# Mutating an antibody Fv against RuvA

The target is the bacterial Holliday junction branch migration complex subunit RuvA.

Target sequence: MIWEIEGKVKRKGPTWAILDVNGVGFKVIVPLTTSERLRVGKDFLLYTAMLIRDEKPELYGFSEERERDIFLSLIEIPGIGPRTVISLFSGITVEEFEHAVERGDSSLLSSVKGIGKKKAERIIFELKGKLEKPERGDELAVRALVSLGYKKKEAEEKIRKIRKEKPELGVEELVKEALKG

Starting Fv: VH: DVQLQESGPSLVKPSQTLSLTCSVTGDSITQRSWSWIRKFPGNRLEYMGYVRYDGDARYNPSLKSRISITRDTSKNQYYLDLNSVTTEDTATYYCANNMLDYWGQGTLVTVSA VL: DIVLTQSPATLSVTPGNSVSLSCRASQSIRDKLHWYQQKSHESPRLLIKAASERESGIPSRFSGSGSGTDFTLSINSVETEDFGMYFCQQDYLSIKTFGGGTKLEIK

Folding the sequences together gives this model.
């Protein structure tokens, strides 16, 4: 399974890009919001998922790991295909999506082209209470610890304990404090 | 290289519709989302909304009942219509891509009787 | 709405000195904070994206830091061309907002 691709953006359209990785061109289907961050001629890291569609492999890519992870959760919902998720993340940010699910705001989700009221309600029903919710600078501190070899849950617990004792610390200070213990 | 240029009237009377055009060169408007931003006297910036590559649009809720952003792909232009203007709508209006890394030069619109 | 509060409103500096500009968000926006410079009679210019990523062509004396709710733009050894307005902007939500700005002026 291709999980990440880093390469030079060779060409792009609104919902696709070609990444050149040492002479191999990968066509990646992406949301509009991801495509808009890509610049032809520049390197970019995409977080990917590979799916078989109509007996052909298709590669889906996102600018953030969180988007890819939510994509994978969404496509497990009956009636929700990968193109529906691309449409969703082409219309709203992943943060808006997460807030809409947690609040039960089907109107925001169904405002996206290709997402009807029934699909919006199904998404909310299946995902409410199941999404990861790191909304603060603590998320960046957790990801820094994970990049240094900590498991995600260990890092979250370390940061939570430190924040409880020292509520004013910024990301860099949180990471430094966590590495002491 | 993408270039954007605003055009339209510099003076609009209260209660009328302010209509502006953004002409885009160096890229097709079907490749990105495009936005309108305005800067009030006193240096406050307000994001007004955007139109997507496929024509779908979203607006700042503060303007939702008054604003329309549309486009004409054959002219490679997109448009702002702001209804029922008041003197509080006097501002410099900018077009930009929705990532806000390419901006037009801005056009001052004064709303005055 | 996400409110961005910039401080100070005005910052007077002698060229060659270093400064820091603050932007605070009313809620966590992770790293979805961007910095713009606007000189008199010019359009805004993107300096820093995603809190800390310098845009292509921006001098290395500009740097950004922070995440969550507290963000800083630092300018080391301010040059005469750096005077003007500085704005922060969030795209955590699809409807974006800007801070009120900091004016950087010659002392």
């Amino acid at each position: 399974m291709i999980w990440e691709i880093e390469g030079k953006v060779k060409r792009k359209g609104p919902t696709w890009a070609i990444l050149d990785v040492n002479g191999v061109g990968f066509k990646v289907i992406v949301p509009l919001t991801t495509s808009e961050r890509l610049r032809v001629g520049k390197d970019f890291l995409l977080y990917t998922a590979m799916l078989i569609r109509d007996e052909k492999p298709e590669l889906y890519g996102f600018s953030e790991e969180r988007e890819r992870d939510i994509f994978l959760s969404l496509i497990e919902i009956p009636g929700i295909g990968p193109r529906t998720v691309i449409s969703l993340f082409s219309g709203i940010t992943v943060e808006e999506f997460e807030h809409a699910v947690e609040r039960g705001d089907s109107s925001l989700l169904s405002s996206v082209k290709g997402i009807g009221k029934k699909k919006a309600e199904r998404i909310i029903f299946e995902l409410k209470g199941k999404l990861e919710k790191p909304e603060r600078g603590d998320e960046l501190a957790v990801r820094a610890l994970v990049s240094l070899g900590y498991k995600k849950k260990e890092a979250e617990e370390k940061i939570r304990k430190i924040r409880k004792e020292k509520p004013e610390l910024g990301v860099e200070e949180l990471v430094k404090e966590a590495l002491k213990g | 290289d993408v270039q954007l240029q605003e055009s339209g009237p510099s003076l609009v009377k209260p209660s009328q519709t302010l209509s502006l055009t953004c002409s885009v060169t160096g890229d097709s408007i079907t490749q990105r989302s495009w936005s309108w931003i305005r800067k009030f006297p006193g240096n406050r910036l307000e994001y007004m909304g955007y139109v997507r590559y496929d024509g779908d649009a979203r607006y700042n809720p503060s303007l939702k009942s008054r604003i329309s952003i549309t486009r004409d792909t054959s002219k490679n232009q997109y448009y702002l219509d702001l209804n029922s203007v008041t003197t509080e709508d006097t501002a410099t209006y900018y077009c930009a891509n929705n990532m806000l890394d390419y901006w037009g030069q801005g056009t001052l619109v004064t709303v005055s009787a | 709405d996400i409110v961005l509060t910039q401080s100070p409103a005005t910052l007077s500096v002698t060229p060659g000195n270093s400064v820091s500009l603050s932007c605070r968000a009313s809620q966590s926006i992770r790293d979805k904070l961007h910095w713009y410079q606007q000189k008199s009679h010019e359009s805004p210019r993107l300096l820093i994206k995603a809190a800390s990523e310098r845009e292509s062509g921006i001098p290395s004396r500009f740097s950004g830091s922070g995440s969550g709710t507290d963000f800083t733009l630092s300018i080391n050894s301010v040059e005469t061309e750096d005077f003007g307005m500085y704005f922060c902007q969030q795209d955590y939500l699809s409807i974006k907002t800007f801070g009120g700005g900091t004016k950087l002026e010659i002392k």

Every structure and binding outcome here is a computed prediction rather than a measurement. Numbering is sequential along each chain, with H: and L: marking the binder's heavy and light chains and target residues left unprefixed.

## Candidate 1

Q: Would one expect H:Arg32→Lys + H:Arg52→Ser to bind less well than the starting design?

A: No, comparable binding is expected, and the starting design remains the parent, the design on which mutations are made. H:Arg32 sits near the similarly charged Lys12, whereas the lysine grazes Glu36. Serine gives up most of the packing of H:Arg52 against Leu32 and Ser90, and H:Ser33 loses a hydrogen bond to Glu36. Reduced repulsion may offset these losses.

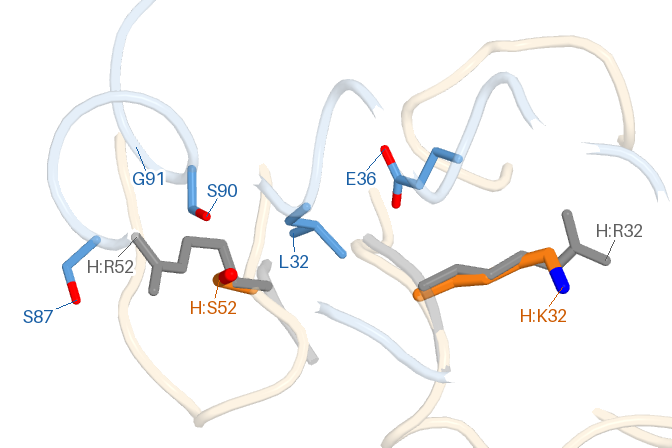
H:Arg32→Lys + H:Arg52→Ser near Leu32, Glu36 and Ser90, with old side chains gray, new ones orange and target residues blue. Each close-up shows one of several predicted models, with close polar atoms joined by dashes; some don't hold up in repeat predictions, and the text doesn't count them.

## Candidate 2

Q: Were the binder to carry L:Tyr92→Val, how would it fare?

A: Better, by prediction, and it becomes the parent. In CDR-L3, valine keeps tyrosine's backbone hydrogen bond to Thr93 and its packing against Glu95, suggesting that the ring is unnecessary. H:Tyr50 loses its hydrogen bond to the Gly91 backbone, so the contacts do not explain the gain.

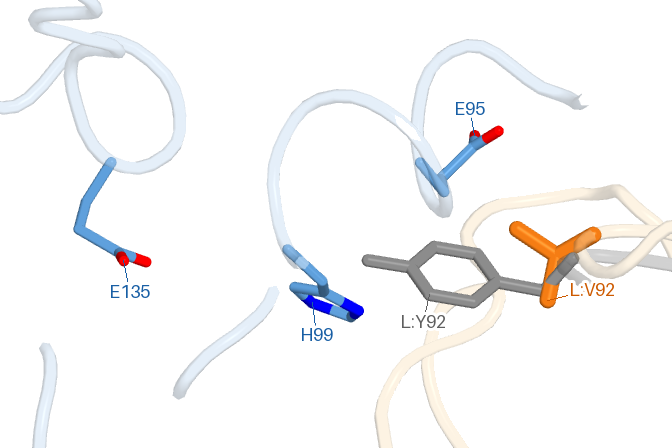
L:Tyr92→Val with Glu95 and His99.

## Candidate 3

Q: What is the net effect of H:Ser33→Trp + H:Asp101→Gly?

A: A large predicted loss in binding. In the parent, H:Ser33 in CDR-H1 hydrogen-bonds to Glu36 through both backbone and side chain, while H:Asp101 in CDR-H3 forms a salt bridge with Arg39. The candidate cannot be placed reliably on the target, so its contacts are unknown. Tryptophan may be too bulky, or glycine may loosen its loop.

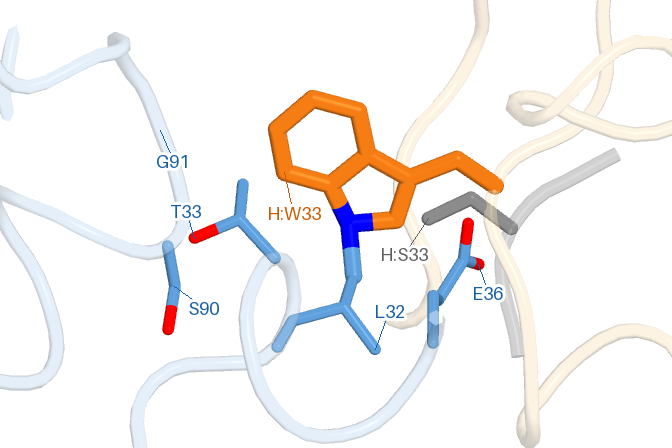
H:Ser33→Trp with Leu32, Thr33 and Glu36.

## Candidate 4

Q: What does H:Arg52→Gln + H:Tyr53→Arg do to affinity?

A: It sharply reduces predicted affinity. Both original CDR-H2 residues rest against Leu32, and the tyrosine also meets Pro14. The candidate docks differently: glutamine hydrogen-bonds to Arg37, and the new arginine pairs with Glu64 and Glu98 while approaching positive Arg66. New salt bridges apparently do not compensate for leaving the nonpolar patch.

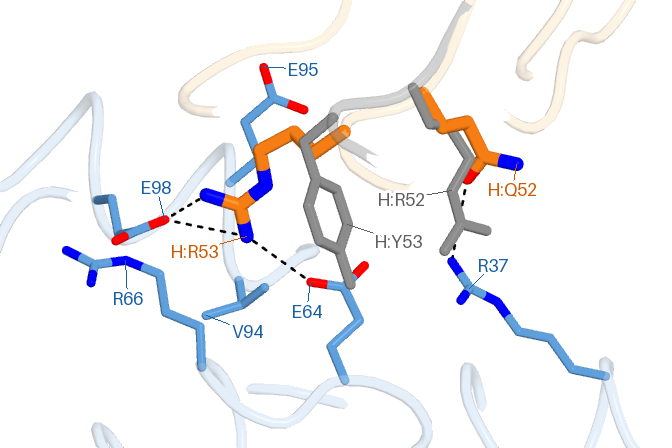
H:Arg52→Gln + H:Tyr53→Arg with Arg37, Glu64 and Glu98, the parent overlaid on the new pose.

## Candidate 5

Q: Is the H:Arg52→Gly + L:Ser28→Arg variant expected to bind less well than the parent?

A: Yes, far weaker binding is predicted. Glycine drops the Leu32 contact, although H:Tyr53 gains packing against Thr15. Neither residue at L:28, in CDR-L1, keeps a stable contact. Because serine at H:52 is tolerated in candidate 1, losing arginine seems an insufficient explanation. Glycine's flexibility or the added light-chain charge could contribute.

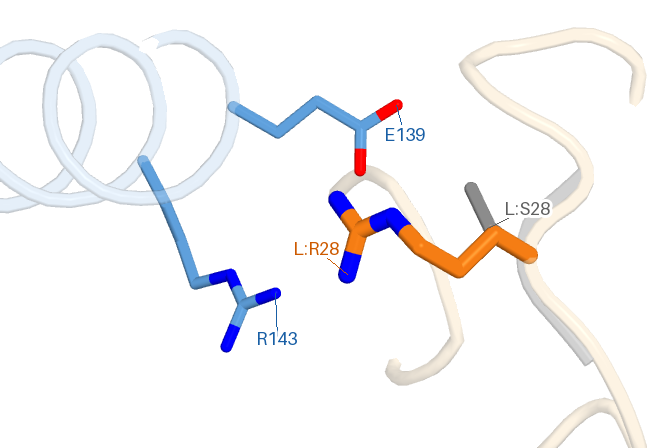
L:Ser28→Arg with Glu139 and Arg143, the parent overlaid on the new pose.

## Candidate 6

Q: How would a binder carrying H:Asn98→Asp + L:Lys32→Asn fare?

A: Likely worse than the parent. In CDR-H3, a neutral residue brushing Glu36 becomes an acid pressed against it. In CDR-L1, asparagine loses lysine's salt bridge to Glu64, while also removing a positive charge near Arg37. The binder shifts, and H:Ser33 loses its backbone hydrogen bond to Glu36. Both acid repulsion and the missing bridge are plausible causes.

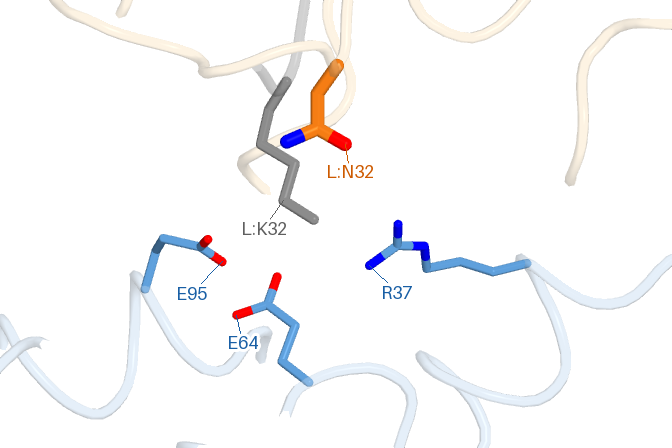
L:Lys32→Asn with Arg37, Glu64 and Glu95.

## Candidate 7

Q: On balance, how does H:Asp101→Pro + L:Arg30→Leu affect binding?

A: A large net loss is predicted. Proline loses contact with Arg39. In CDR-L1, L:Arg30 bridges to Glu64 and Glu95 despite lying against Arg66, whereas leucine only skims Arg66 and Glu95. H:Tyr50 regains its bond to Gly91. The acidic patch probably prefers a positive partner, though proline may also distort CDR-H3.

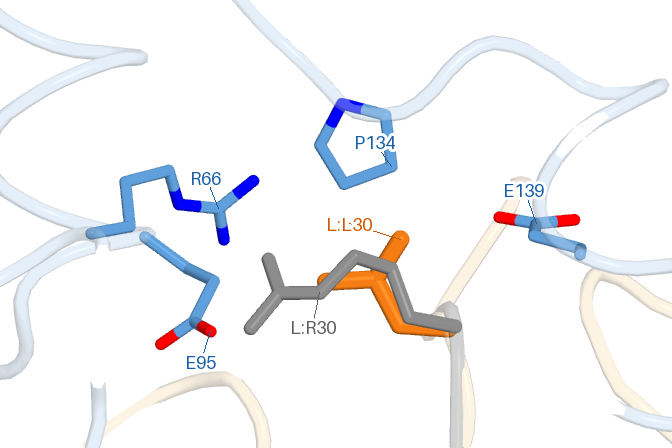
L:Arg30→Leu with Arg66 and Glu95, the parent overlaid on the new pose.

## Candidate 8

Q: What happens to affinity with H:Arg32→Gln + L:Leu93→Met?

A: Predicted affinity rises, making this the parent. Glutamine grazes Glu36 just as arginine does, and methionine takes over leucine's packing against Glu96. The new contacts arise elsewhere: H:Arg58 hydrogen-bonds to Ser111, and L:Lys32 adds a salt bridge to Glu95. These may explain the gain, but neither mutation can be credited alone.

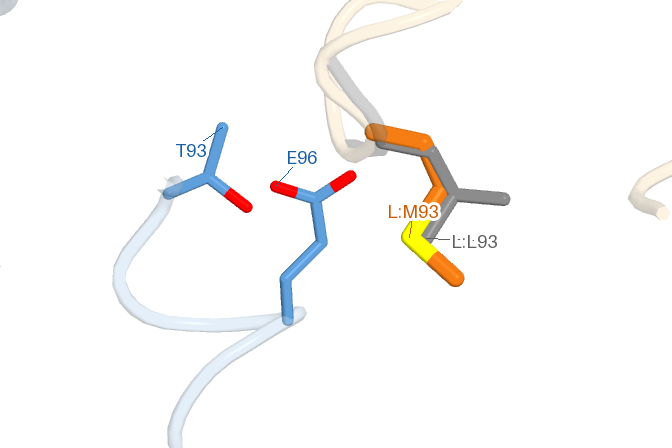
L:Leu93→Met with Thr93 and Glu96, the parent overlaid on the new pose.

## Candidate 9

Q: Should H:Thr30→Ser + L:Lys32→Asn bind less well than the parent?

A: Yes, it is predicted to bind less well. Serine, like threonine, only brushes Pro14. Asparagine forfeits the salt bridges to Glu64 and Glu95, and the binder shifts. Candidate 6 shares this mutation and outcome, suggesting that the lysine is worth keeping despite nearby Arg37.

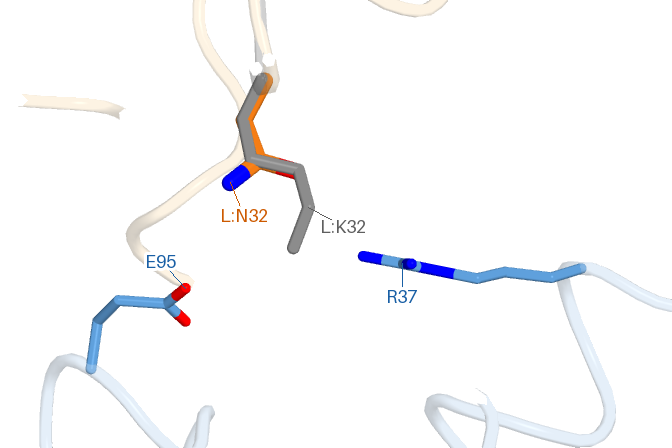
L:Lys32→Asn with Arg37 and Glu95, the parent overlaid on the new pose.

## Candidate 10

Q: Were the parent given H:Ser33→Asn + L:Ser94→Leu, how would it do?

A: Likely far worse. Asparagine still hydrogen-bonds to Glu36 and adds packing, but the backbone bond disappears. Leucine lies against Ile92 and Thr93 and retains the backbone bond to Glu96, but cannot replace serine's side-chain bond. H:Arg52 leaves Leu32 and H:Arg58 loses its bond to Ser111, although L:Arg30 gains a bridge to Glu98. Small hydroxyl side chains seem to suit Glu36 and Glu96 better than extra bulk.

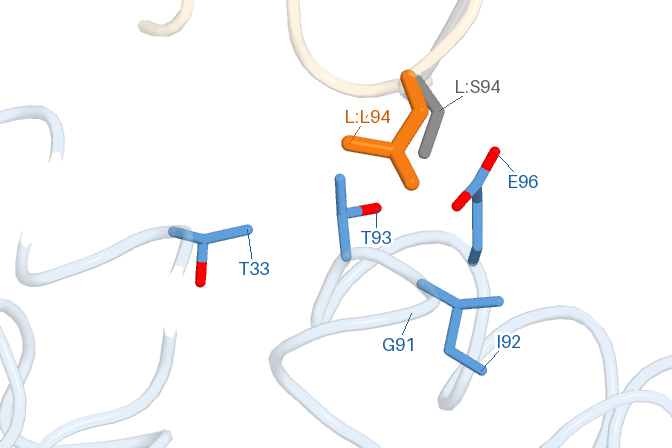
L:Ser94→Leu with Ile92, Thr93 and Glu96, the parent overlaid on the new pose.

## Candidate 11

Q: What net change follows H:Thr30→Met + L:Asp31→Met?

A: A predicted gain in binding, and this becomes the parent. H:30 still only grazes Pro14, and L:31 has no lasting contact before or after. Neighboring L:Arg30 trades its Glu64 salt bridge for one with Glu98. Removing an acid near this acidic surface might help, but direct contacts leave the gain unexplained.

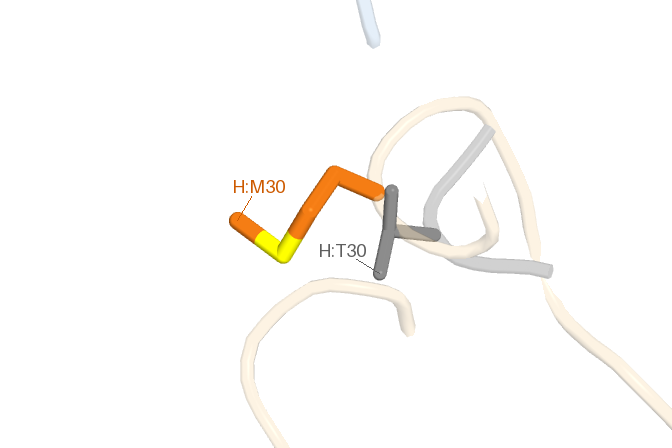
H:Thr30→Met, with no target residue near enough to draw.

## Candidate 12

Q: What does H:Asp101→Tyr + L:Ile95→Leu do to affinity?

A: It leaves predicted affinity about the same, so the parent stays. Tyrosine replaces the Arg39 salt bridge with packing. L:Glu55 now pairs with Arg39, although positive L:Lys49 also comes close. Neither residue at L:95 in CDR-L3 engages the target steadily. The aspartate's bridge therefore appears replaceable when Arg39 finds other partners.

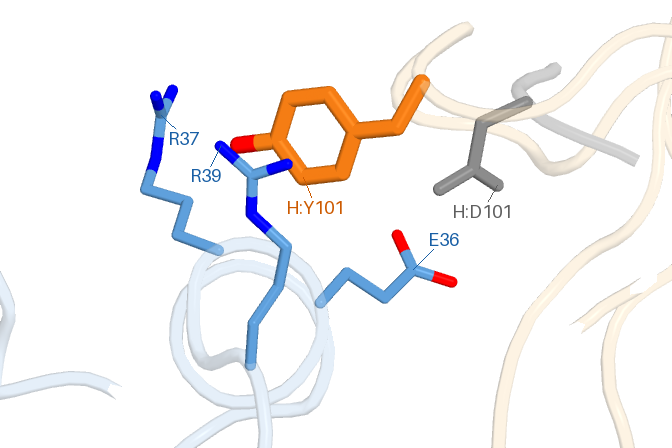
H:Asp101→Tyr with Glu36, Arg37 and Arg39.

## Candidate 13

Q: Would one expect H:Tyr53→Arg + H:Arg58→Asn to weaken binding?

A: Yes, a large drop is expected. The new arginine keeps the packing against Pro14 and Leu32 and adds hydrogen bonds to Gly13 and Ser35, but brings its charge near Lys12. Asparagine loses the bonds from H:Arg58 to the Gly91 backbone and Ser111, and H:Gln32 no longer rests against Glu36. Together with candidate 4, this suggests that arginine suits H:53 poorly, though neither candidate isolates it.

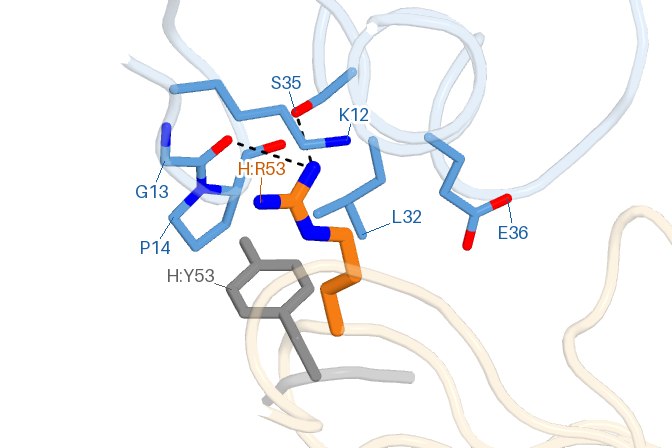
H:Tyr53→Arg with Lys12, Pro14 and Leu32, the parent overlaid on the new pose.

## Candidate 14

Q: How would H:Gln32→Arg + H:Tyr53→Phe fare against the parent?

A: Likely worse. Phenylalanine preserves the ring's contacts with Pro14 and Leu32. Restoring arginine exchanges glutamine's packing against Glu36 for a positive charge near Arg39, while L:Lys32 no longer lies close to Arg37. The new repulsion is a plausible cause, but the missing tyrosine hydroxyl could also matter.

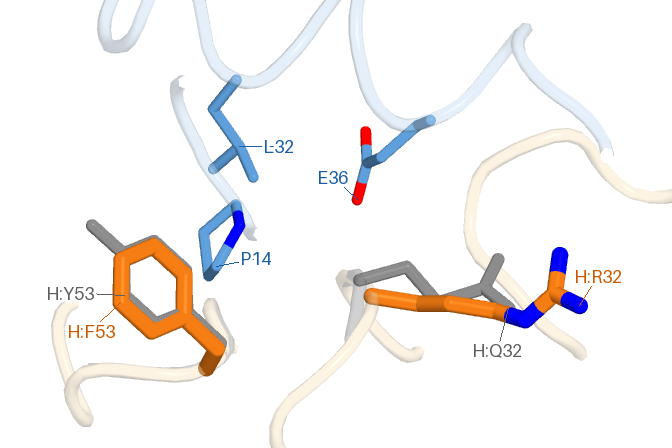
H:Gln32→Arg + H:Tyr53→Phe with Pro14, Leu32 and Glu36, the parent overlaid on the new pose.

## Candidate 15

Q: What is the overall effect of H:Gln31→Ala + L:Val92→Gly?

A: A predicted loss in binding. Alanine gives up faint contacts with Lys12, Gly13 and Pro14. Glycine keeps the backbone bond to Thr93 but has no side chain to set against Glu95. Lost packing or a looser loop may be responsible.

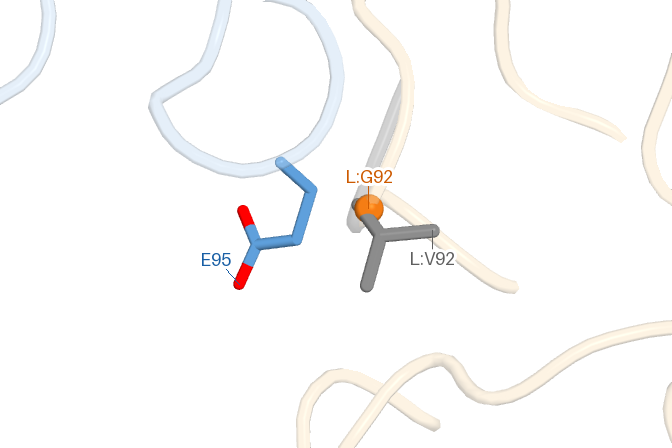
L:Val92→Gly with Glu95.

## What the predictions favor

Candidate 11 is the best design, with far better predicted binding than the start and a confidently modeled interface. It carries H:Thr30→Met + H:Arg32→Gln + L:Asp31→Met + L:Tyr92→Val + L:Leu93→Met.

Final Fv: VH: DVQLQESGPSLVKPSQTLSLTCSVTGDSIMQQSWSWIRKFPGNRLEYMGYVRYDGDARYNPSLKSRISITRDTSKNQYYLDLNSVTTEDTATYYCANNMLDYWGQGTLVTVSA VL: DIVLTQSPATLSVTPGNSVSLSCRASQSIRMKLHWYQQKSHESPRLLIKAASERESGIPSRFSGSGSGTDFTLSINSVETEDFGMYFCQQDVMSIKTFGGGTKLEIK

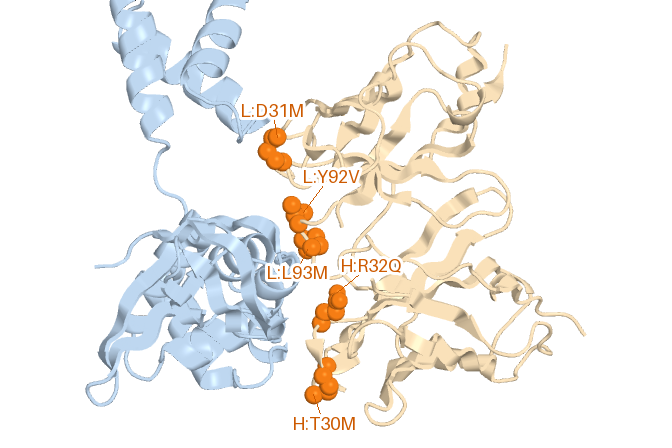
The final complex, with the target pale blue, the binder pale orange and side chains that differ from the start as orange spheres.

Most mutations come in pairs, so individual preferences are inferences. On the light chain, the predictions favor positive residues at L:30 and L:32, facing the acidic patch of Glu64, Glu95 and Glu98. They also favor compact valine at L:92 against Glu95, with nonpolar packing at L:93 and a hydrogen-bonding serine at L:94 against Glu96.

On the heavy chain, they favor neutral glutamine at H:32 and serine at H:33 beside Glu36, tyrosine at H:53 over Pro14 and Leu32, and a long hydrogen-bond donor at H:58 reaching Gly91 and Ser111. H:Met99 lies against Glu36 and Arg37 but is untested, while H:101 can meet Arg39 with aspartate or tyrosine.

The predictions argue against enlarging H:Ser33 or L:Ser94, neutralizing L:Arg30 or L:Lys32, and placing arginine at H:32 or H:53 or an acid at H:98. Glycine at H:52, H:101 or L:92 and proline at H:101 likewise appear only in candidates predicted to bind less well.